Scientist: What is the starting design, and how does it sit?

Colleague: It is an 80-residue minibinder against a bacterial HicB-like antitoxin domain-containing protein.

Target: MDYPITLTRDDNGTILVSFPDFPEAHTVGDDIDDALGHAPDALATAIDAYIRDRRDIPLPSALVTKHRVTVPALIDAKIGLYEAMRAAKVGKAELGRRLKWHLPQVDRLLAMTHGSKLEQIEAAFSALGKRLVVGVEDVTAAPTRRHGARKARAARAAHRRPRRSSRPSAR

Starting binder: MDKKAIRERMDEVLKEMPSSFIEFQAKHFRKQGGDVDADELDDYVDEKLENSEPDPEEIIKALASFYARVRREKKAAARR

This is the structural model for those sequences.
């Protein structure tokens, strides 16, 4: 999961980062790379604040921007845990009772900047009748200018066909 | 608008703001620039918002701008 961000230069020459999905969240950098380096922690901090205030976590908007911030898998799992707790109407105290944990341990589990162990997150989901599923995907390569040439090459390969081609040369 | 009127308006806006959000944003900026002088911060934010209707977003932007300035000044001093 990743969120769009926008970068602008302020009147001090500083790069200001804004989060369209989190209007209250901002960070800064001395240049673009510095500003991009601060954006993940600013996002995690904003999510922490929303959770403390029992707000819905905004989904990433479809806004097309030059830069985006990827949510780390650990933070994504913690957001999922928070949402599962809300859907089940299970508060921190009740979850702590089910896990036989003290309240500070549950608080840390929902803290976006705390390095919780995966087994603790799995135990929390299990206490809510859920199973955490983890997937791995290829990193998407940058688009190429030769998009049309790629289609033509693929069409010729399909025409030469393995005997089980599911999409013959109709196209 | 004078500094007293601006500050009173800001205090009113801050009372309506989710306190956890201000705390977490300040923590984020402290990681970048370290501790700052509270009076300098207040003066900077008052001046930045002097001619505007402050809301939570504008206050957070002013905080961000202050910490960026402090960070630049510390870097410049360290080079000397």
């Amino acid at each position: 999961m990743d969120y769009p961000i926008t970068l602008t230069r302020d009147d001090n020459g500083t790069i200001l980062v804004s989060f369209p999905d989190f209007p209250e969240a901002h960070t800064v950098g001395d240049d673009i790379d510095d500003a991009l380096g601060h954006a993940p922690d600013a996002l995690a901090t904003a999510i922490d604040a929303y959770i403390r205030d029992r707000r819905d976590i905004p989904l990433p908007s479809a806004l097309v921007t030059k830069h985006r911030v990827t949510v780390p898998a650990l933070i994504d799992a913690k957001i999922g845990l928070y949402e599962a707790m809300r859907a089940a109407k299970v508060g921190k105290a009740e979850l702590g009772r089910r896990l036989k944990w003290h309240l500070p341990q549950v608080d840390r589990l929902l803290a976006m900047t705390h390095g919780s162990k995966l087994e603790q997150i799995e135990a929390a989901f299990s206490a809510l009748g859920k199973r955490l599923v983890v997937g791995v995907e290829d990193v998407t390569a940058a688009p190429t200018r030769r998009h049309g040439a790629r289609k033509a090459r693929a069409a010729r390969a399909a025409h030469r066909r393995p005997r089980r081609s599911s999409r013959p040369s109709a196209r | 608008m004078d500094k007293k009127a601006i500050r009173e308006r800001m205090d009113e806006v801050l009372k309506e703001m989710p306190s956890s959000f201000i705390e977490f944003q300040a923590k984020h900026f402290r990681k970048q620039g370290g501790d700052v002088d509270a009076d300098e911060l207040d003066d900077y934010v008052d001046e930045k918002l002097e001619n505007s209707e402050p809301d939570p977003e504008e206050i957070i932007k002013a905080l961000a701008s202050f910490y960026a300035r402090v960070r630049r000044e510390k870097k410049a001093a360290a080079r000397r």

Every structure and change in binding here comes from a computational model, and none is an observation. The binder's helix 2 lays F21, F24 and H28 along the target helix that includes D41, T45 and A49. Helix 4 crosses the target's strands near H26 and V28, then offers R71 and K75 to an acidic patch around the target's D30. Each design is compared with the best so far, the template.

Scientist: What does F21R/Q25K/Q32Y/A68W do?

Colleague: It is predicted to bind far worse, so the template stays. The model finds no reliable placement, leaving no new contacts to read. In helix 2, F21 originally rests against the target's A46, A49 and Y50, while Q25 and Q32 hydrogen-bond to the target's H26 backbone and T27. In helix 4, A68 lies against the target's T14 and V28. Adding charge and bulk at these close contacts may be too disruptive.

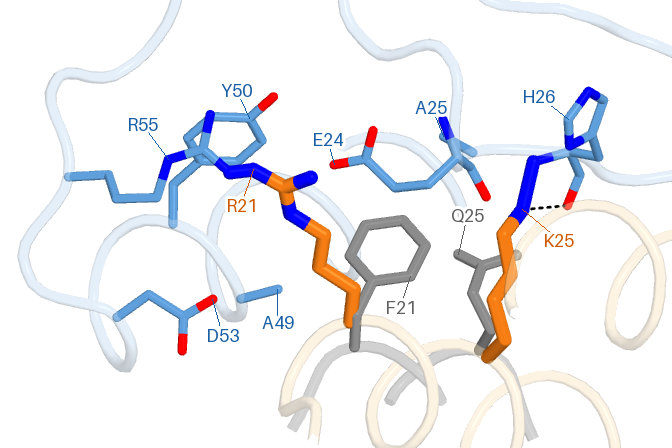
F21R and Q25K near the target's E24, H26, A49 and Y50, with old side chains gray, new ones orange and target residues blue. The close-ups each come from a single predicted structure, whose polar contacts are dashed; the text follows the consensus of the predictions, so the two can differ.

Scientist: And F21I/K31R/I60V/R69K?

Colleague: Predicted binding is improved, and this becomes the template. I21 keeps phenylalanine's contacts with the target's E24, A46 and A49, though not A25 or Y50. R31 retains the salt bridge to the target's D41 and adds a hydrogen bond to its T45, plausibly because arginine offers more donors than lysine. V60 still touches the target's H26, and position 69 has no lasting contact either way. No single swap can take the credit.

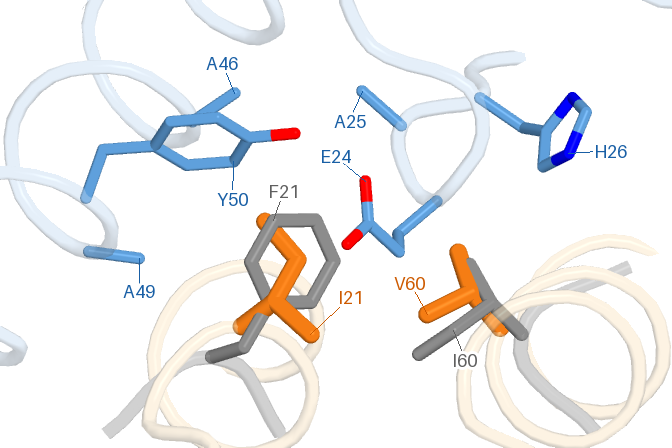
F21I and I60V beside the target's E24, H26, A46 and A49.

Scientist: How does M17F/Q32W fare?

Colleague: The pair is computed to be favorable and is carried forward. Position 32 trades hydrogen bonds to the target's T27 and H38 for tryptophan contacts with its V28 and H38. A broad ring may cover that surface better than an amide. Loop position 17 stays clear of the target, though it could contribute indirectly.

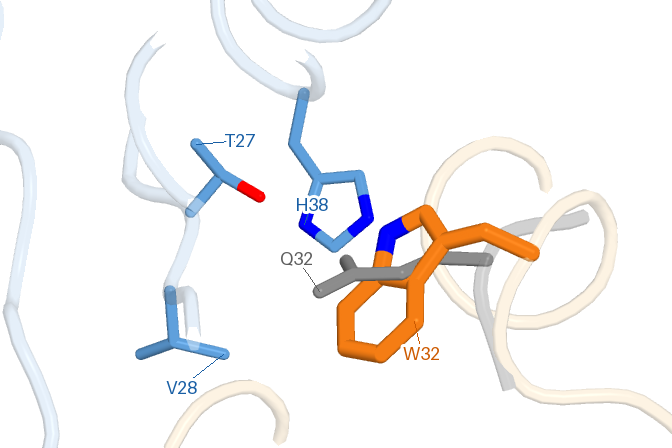
Q32W with the target's T27, V28 and H38.

Scientist: What about F29W/K75Y?

Colleague: Predicted binding is greatly reduced, and both swaps are dropped. Position 29 exchanges its contact with the target's T27 for a hydrogen bond to the target's H26 backbone. Y75 cannot replace lysine's salt bridge to the target's D30. New contacts appear elsewhere, but apparently do not compensate.

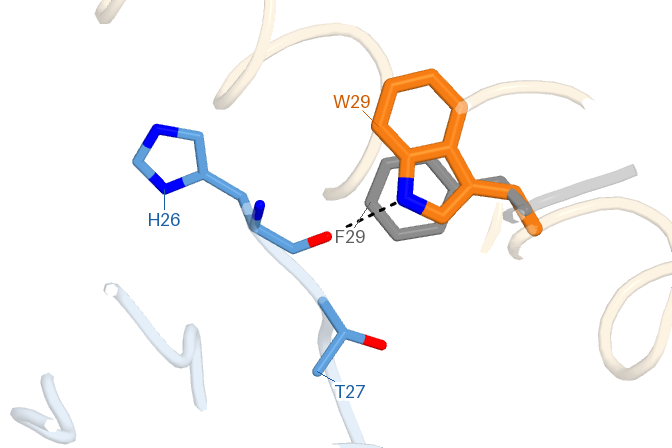
F29W near the target's H26 and T27, with the old binder laid onto the new pose.

Scientist: Where does E23Y/Q25H/E57V/R71T land?

Colleague: It is predicted to bind worse, leaving the template in place. H25 touches the target's A25 and T45 but lacks glutamine's hydrogen bonds to the backbone of the target's H26 and A42. T71 gives up arginine's salt bridges to the target's D30 and D34. V57 moves from the target's P23 and H26 to its E24, and position 23 loses a marginal contact. The missing polar bonds are a plausible cause.

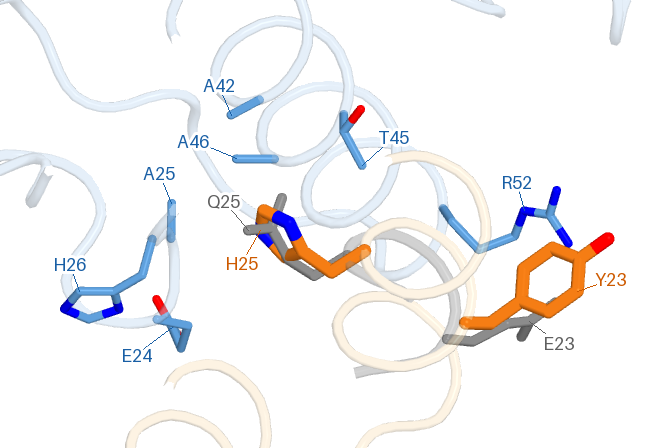
Q25H and E23Y near the target's A25, H26, A42, T45 and R52.

Scientist: What happens with S19L/A68N?

Colleague: This design is predicted to bind better and takes over as the template. N68 keeps alanine's contact with the target's V28, leaves its T14 and hydrogen-bonds to its D30. A short amide seems suited to this border between nonpolar and acidic surface. The binder's E57 also gains a hydrogen bond to the target's H26. L19, like the serine, only grazes the target, so its share is unclear.

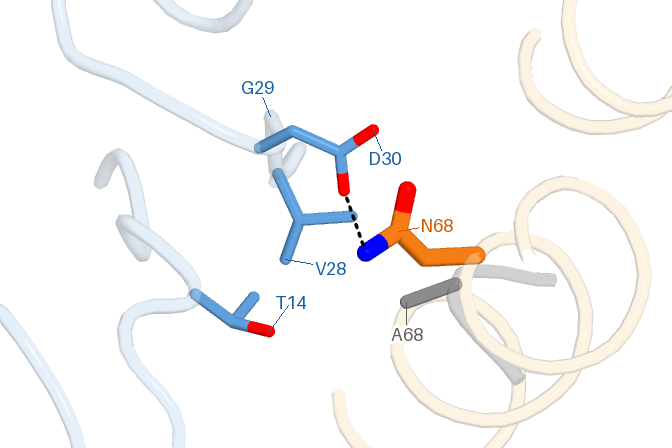
A68N among the target's T14, V28 and D30, with the old binder laid onto the new pose.

Scientist: And P54L/S65K?

Colleague: Predicted binding is essentially unchanged, so the template stands. Neither loop position 54 nor position 65 in helix 4 holds a contact with the target, before or after.

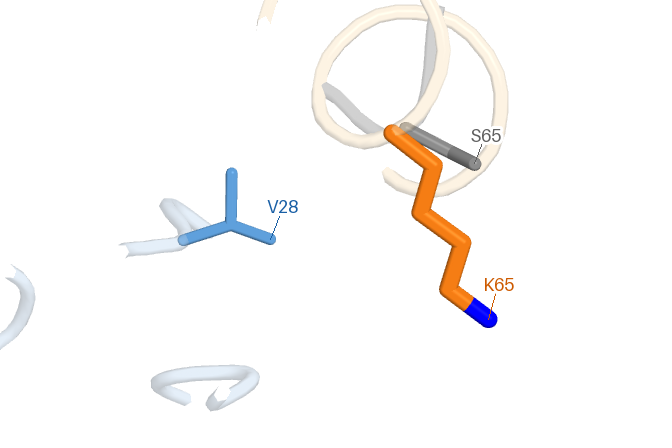
S65K with the target's V28.

Scientist: What comes of I21V/F24A/W32I/E53N?

Colleague: It is computed to be highly unfavorable and is set aside. Three interface side chains shrink. V21 loses the target's A46 and A49, A24 keeps only the target's T45 from phenylalanine's broad footprint, and I32 no longer reaches the target's V28. Loop position 53 remains out of contact. Helix 2 probably covers too little nonpolar surface.

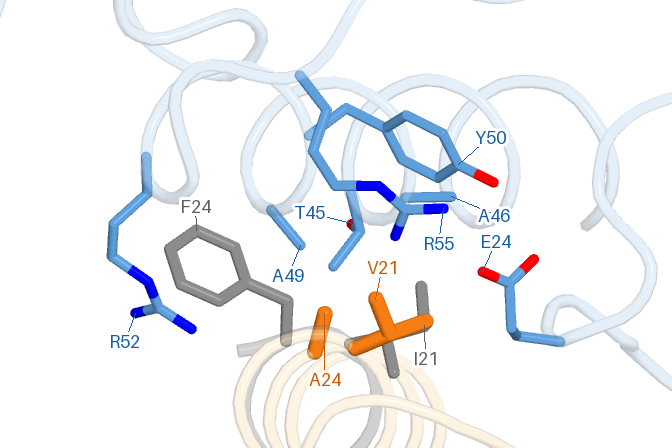
I21V and F24A facing the target's E24, T45, A46, A49 and R52.

Scientist: How about F24L/E57I/V60T/R72I?

Colleague: Predicted binding falls sharply, and the template is kept. L24 holds the target's D48, A49 and R52 but misses its T45. I57 and T60 both leave the target's H26 for contacts at its E24. I72 touches the target's N12 and T14, but loses arginine's hydrogen bond to that threonine and its salt bridge to the target's D30. Both helices give something up, so the cause may be shared.

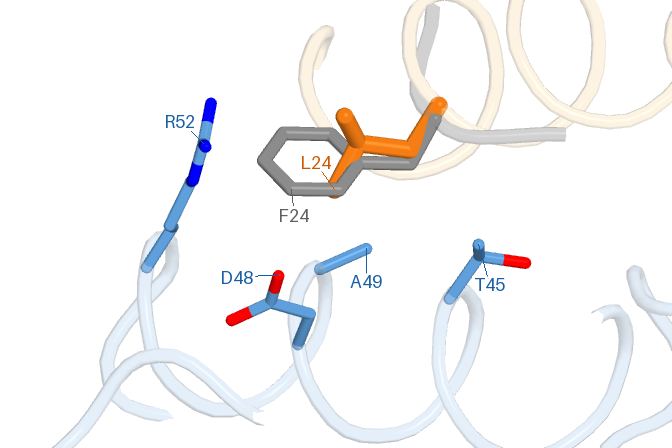
F24L against the target's T45, D48, A49 and R52.

Scientist: What does W32L/N68G give?

Colleague: It is predicted to bind worse and is not kept. L32 touches the target's H38 but not its V28. G68, with no side chain, only skims the target's V28 and loses the hydrogen bond to its D30. Glycine may also loosen the helix.

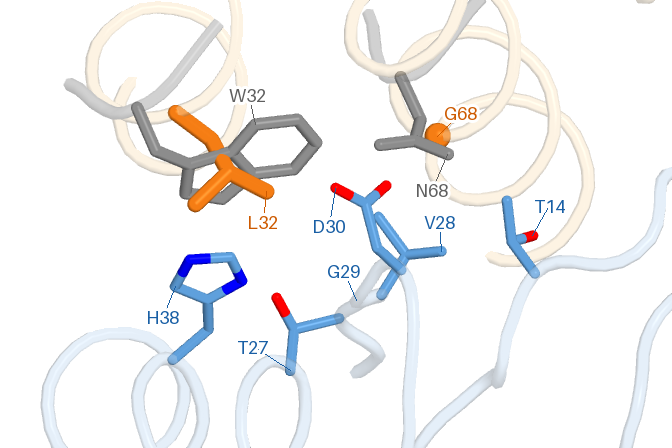
W32L and N68G around the target's V28, D30 and H38.

Scientist: And Q25N/W32L?

Colleague: That pairing is computed to be strongly unfavorable, so the template holds. L32 again misses the target's V28. Asparagine has glutamine's amide on a chain one carbon shorter, and N25 makes neither backbone hydrogen bond to the target's H26 and A42. Reach appears to matter.

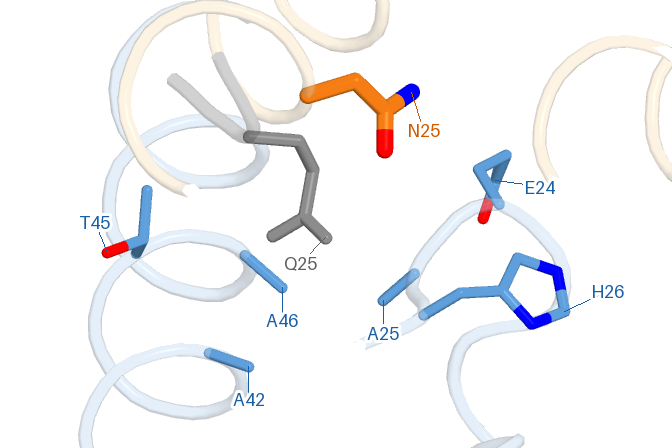
Q25N near the target's A25, H26 and A42.

Scientist: What about Q25N/N68G?

Colleague: Predicted binding is much reduced, and the template stays. N25 again loses both backbone bonds, and G68 loses the bond to the target's D30. Among the pairings of Q25N, W32L and N68G, the two containing Q25N fare worst. That suggests it is the costliest of the three, although none is tested alone.

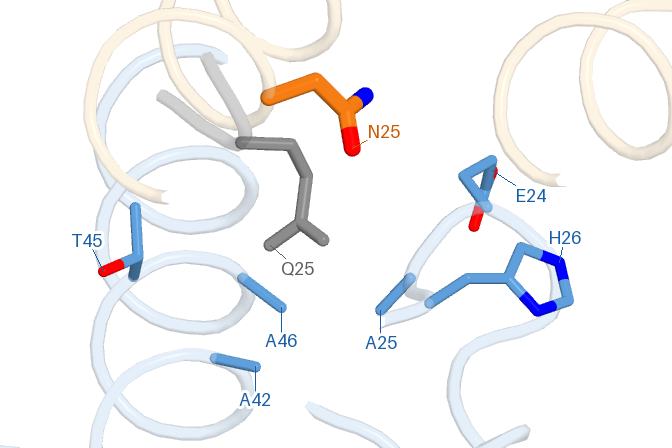
Q25N with the target's E24, H26 and A42.

Scientist: How does L19A/F29L turn out?

Colleague: It is predicted to bind far worse and is discarded. A19 gives up only a glancing contact with the target's D53. L29 scarcely reaches the target's H26 and T27, where phenylalanine lies flush, and the binder's E57 and N68 lose their template hydrogen bonds. Since the tryptophan design also suffers, phenylalanine's particular shape may suit this spot.

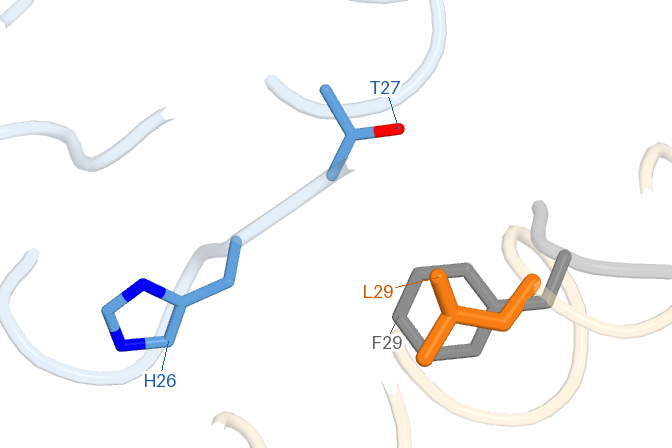
F29L beside the target's H26 and T27.

Scientist: What is the effect of F17Y/R72L?

Colleague: Predicted binding is reduced, so neither swap is retained. Position 17 still has no stable contact. L72 touches the target's D30 but cannot form arginine's salt bridge to it or the hydrogen bond to the target's T14. As with isoleucine, a nonpolar side chain seems a poor match here.

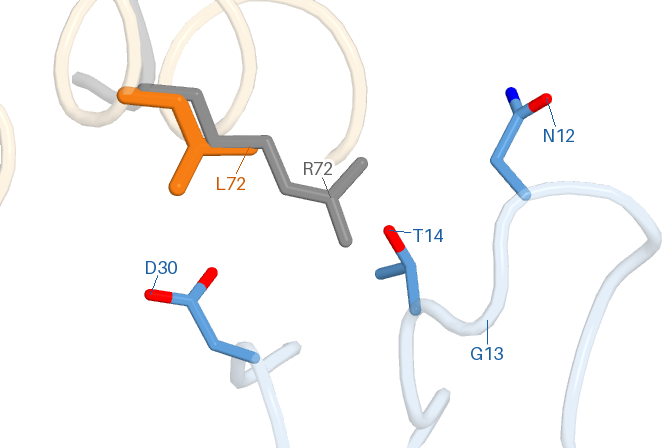
R72L near the target's T14 and D30.

Scientist: And H28F/F29L?

Colleague: It is computed to be very unfavorable, and the template remains. The model cannot place this binder with confidence. In the template, H28 nestles among the target's H38, A42 and T45, and hydrogen-bonds to its T27, D41 and A42 backbone. Phenylalanine cannot make those bonds, but F29L also appears in another poor design, so H28F cannot be blamed alone.

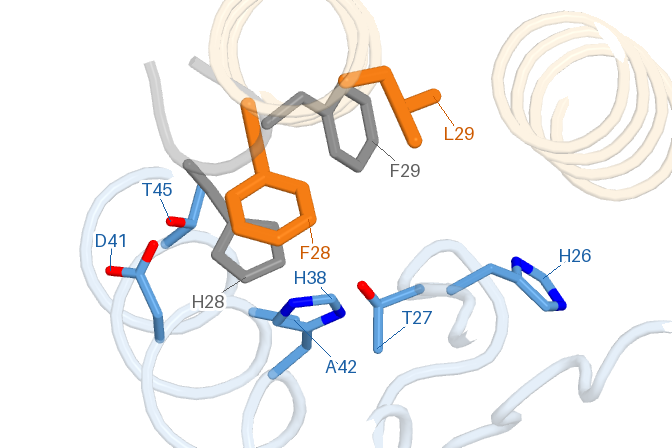
H28F and F29L with the target's H26, T27, H38, D41, A42 and T45.

Scientist: Which design is best overall?

Colleague: The one carrying M17F/S19L/F21I/K31R/Q32W/I60V/A68N/R69K. It is predicted to bind far better than the start, with a confidently modelled interface.

Final binder: MDKKAIRERMDEVLKEFPLSIIEFQAKHFRRWGGDVDADELDDYVDEKLENSEPDPEEIVKALASFYNKVRREKKAAARR

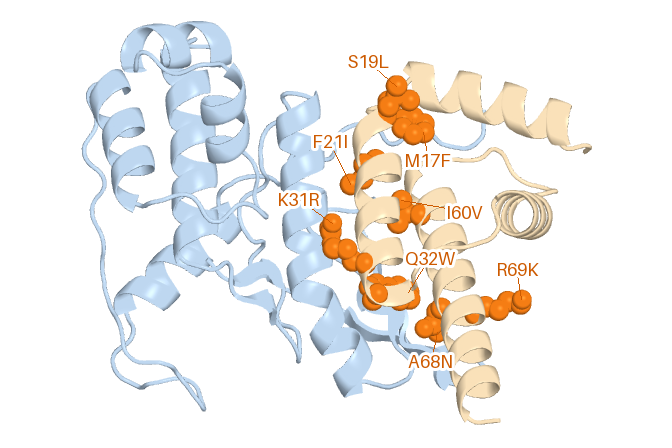
The final complex, with the target pale blue, the binder pale orange and side chains that differ from the start as orange spheres.

Scientist: So what does this target want from a binder?

Colleague: The swaps come in groups, so each preference is an inference. On helix 2, the predictions favor nonpolar coverage from I21, F24, F29 and W32, interleaved with well-placed hydrogen bonding. Q25 needs the length to reach the target's backbone, H28 links its strand and helix, and R31 pairs with its D41.

On helix 4, they favor E57 and V60 against the target's H26, a short amide at 68 between its V28 and D30, and positive charges at 71, 72 and 75 facing its acidic patch. They disfavor shrinking the nonpolar side chains of this template, replacing F29, shortening Q25, putting glycine at 68 or removing those positive charges.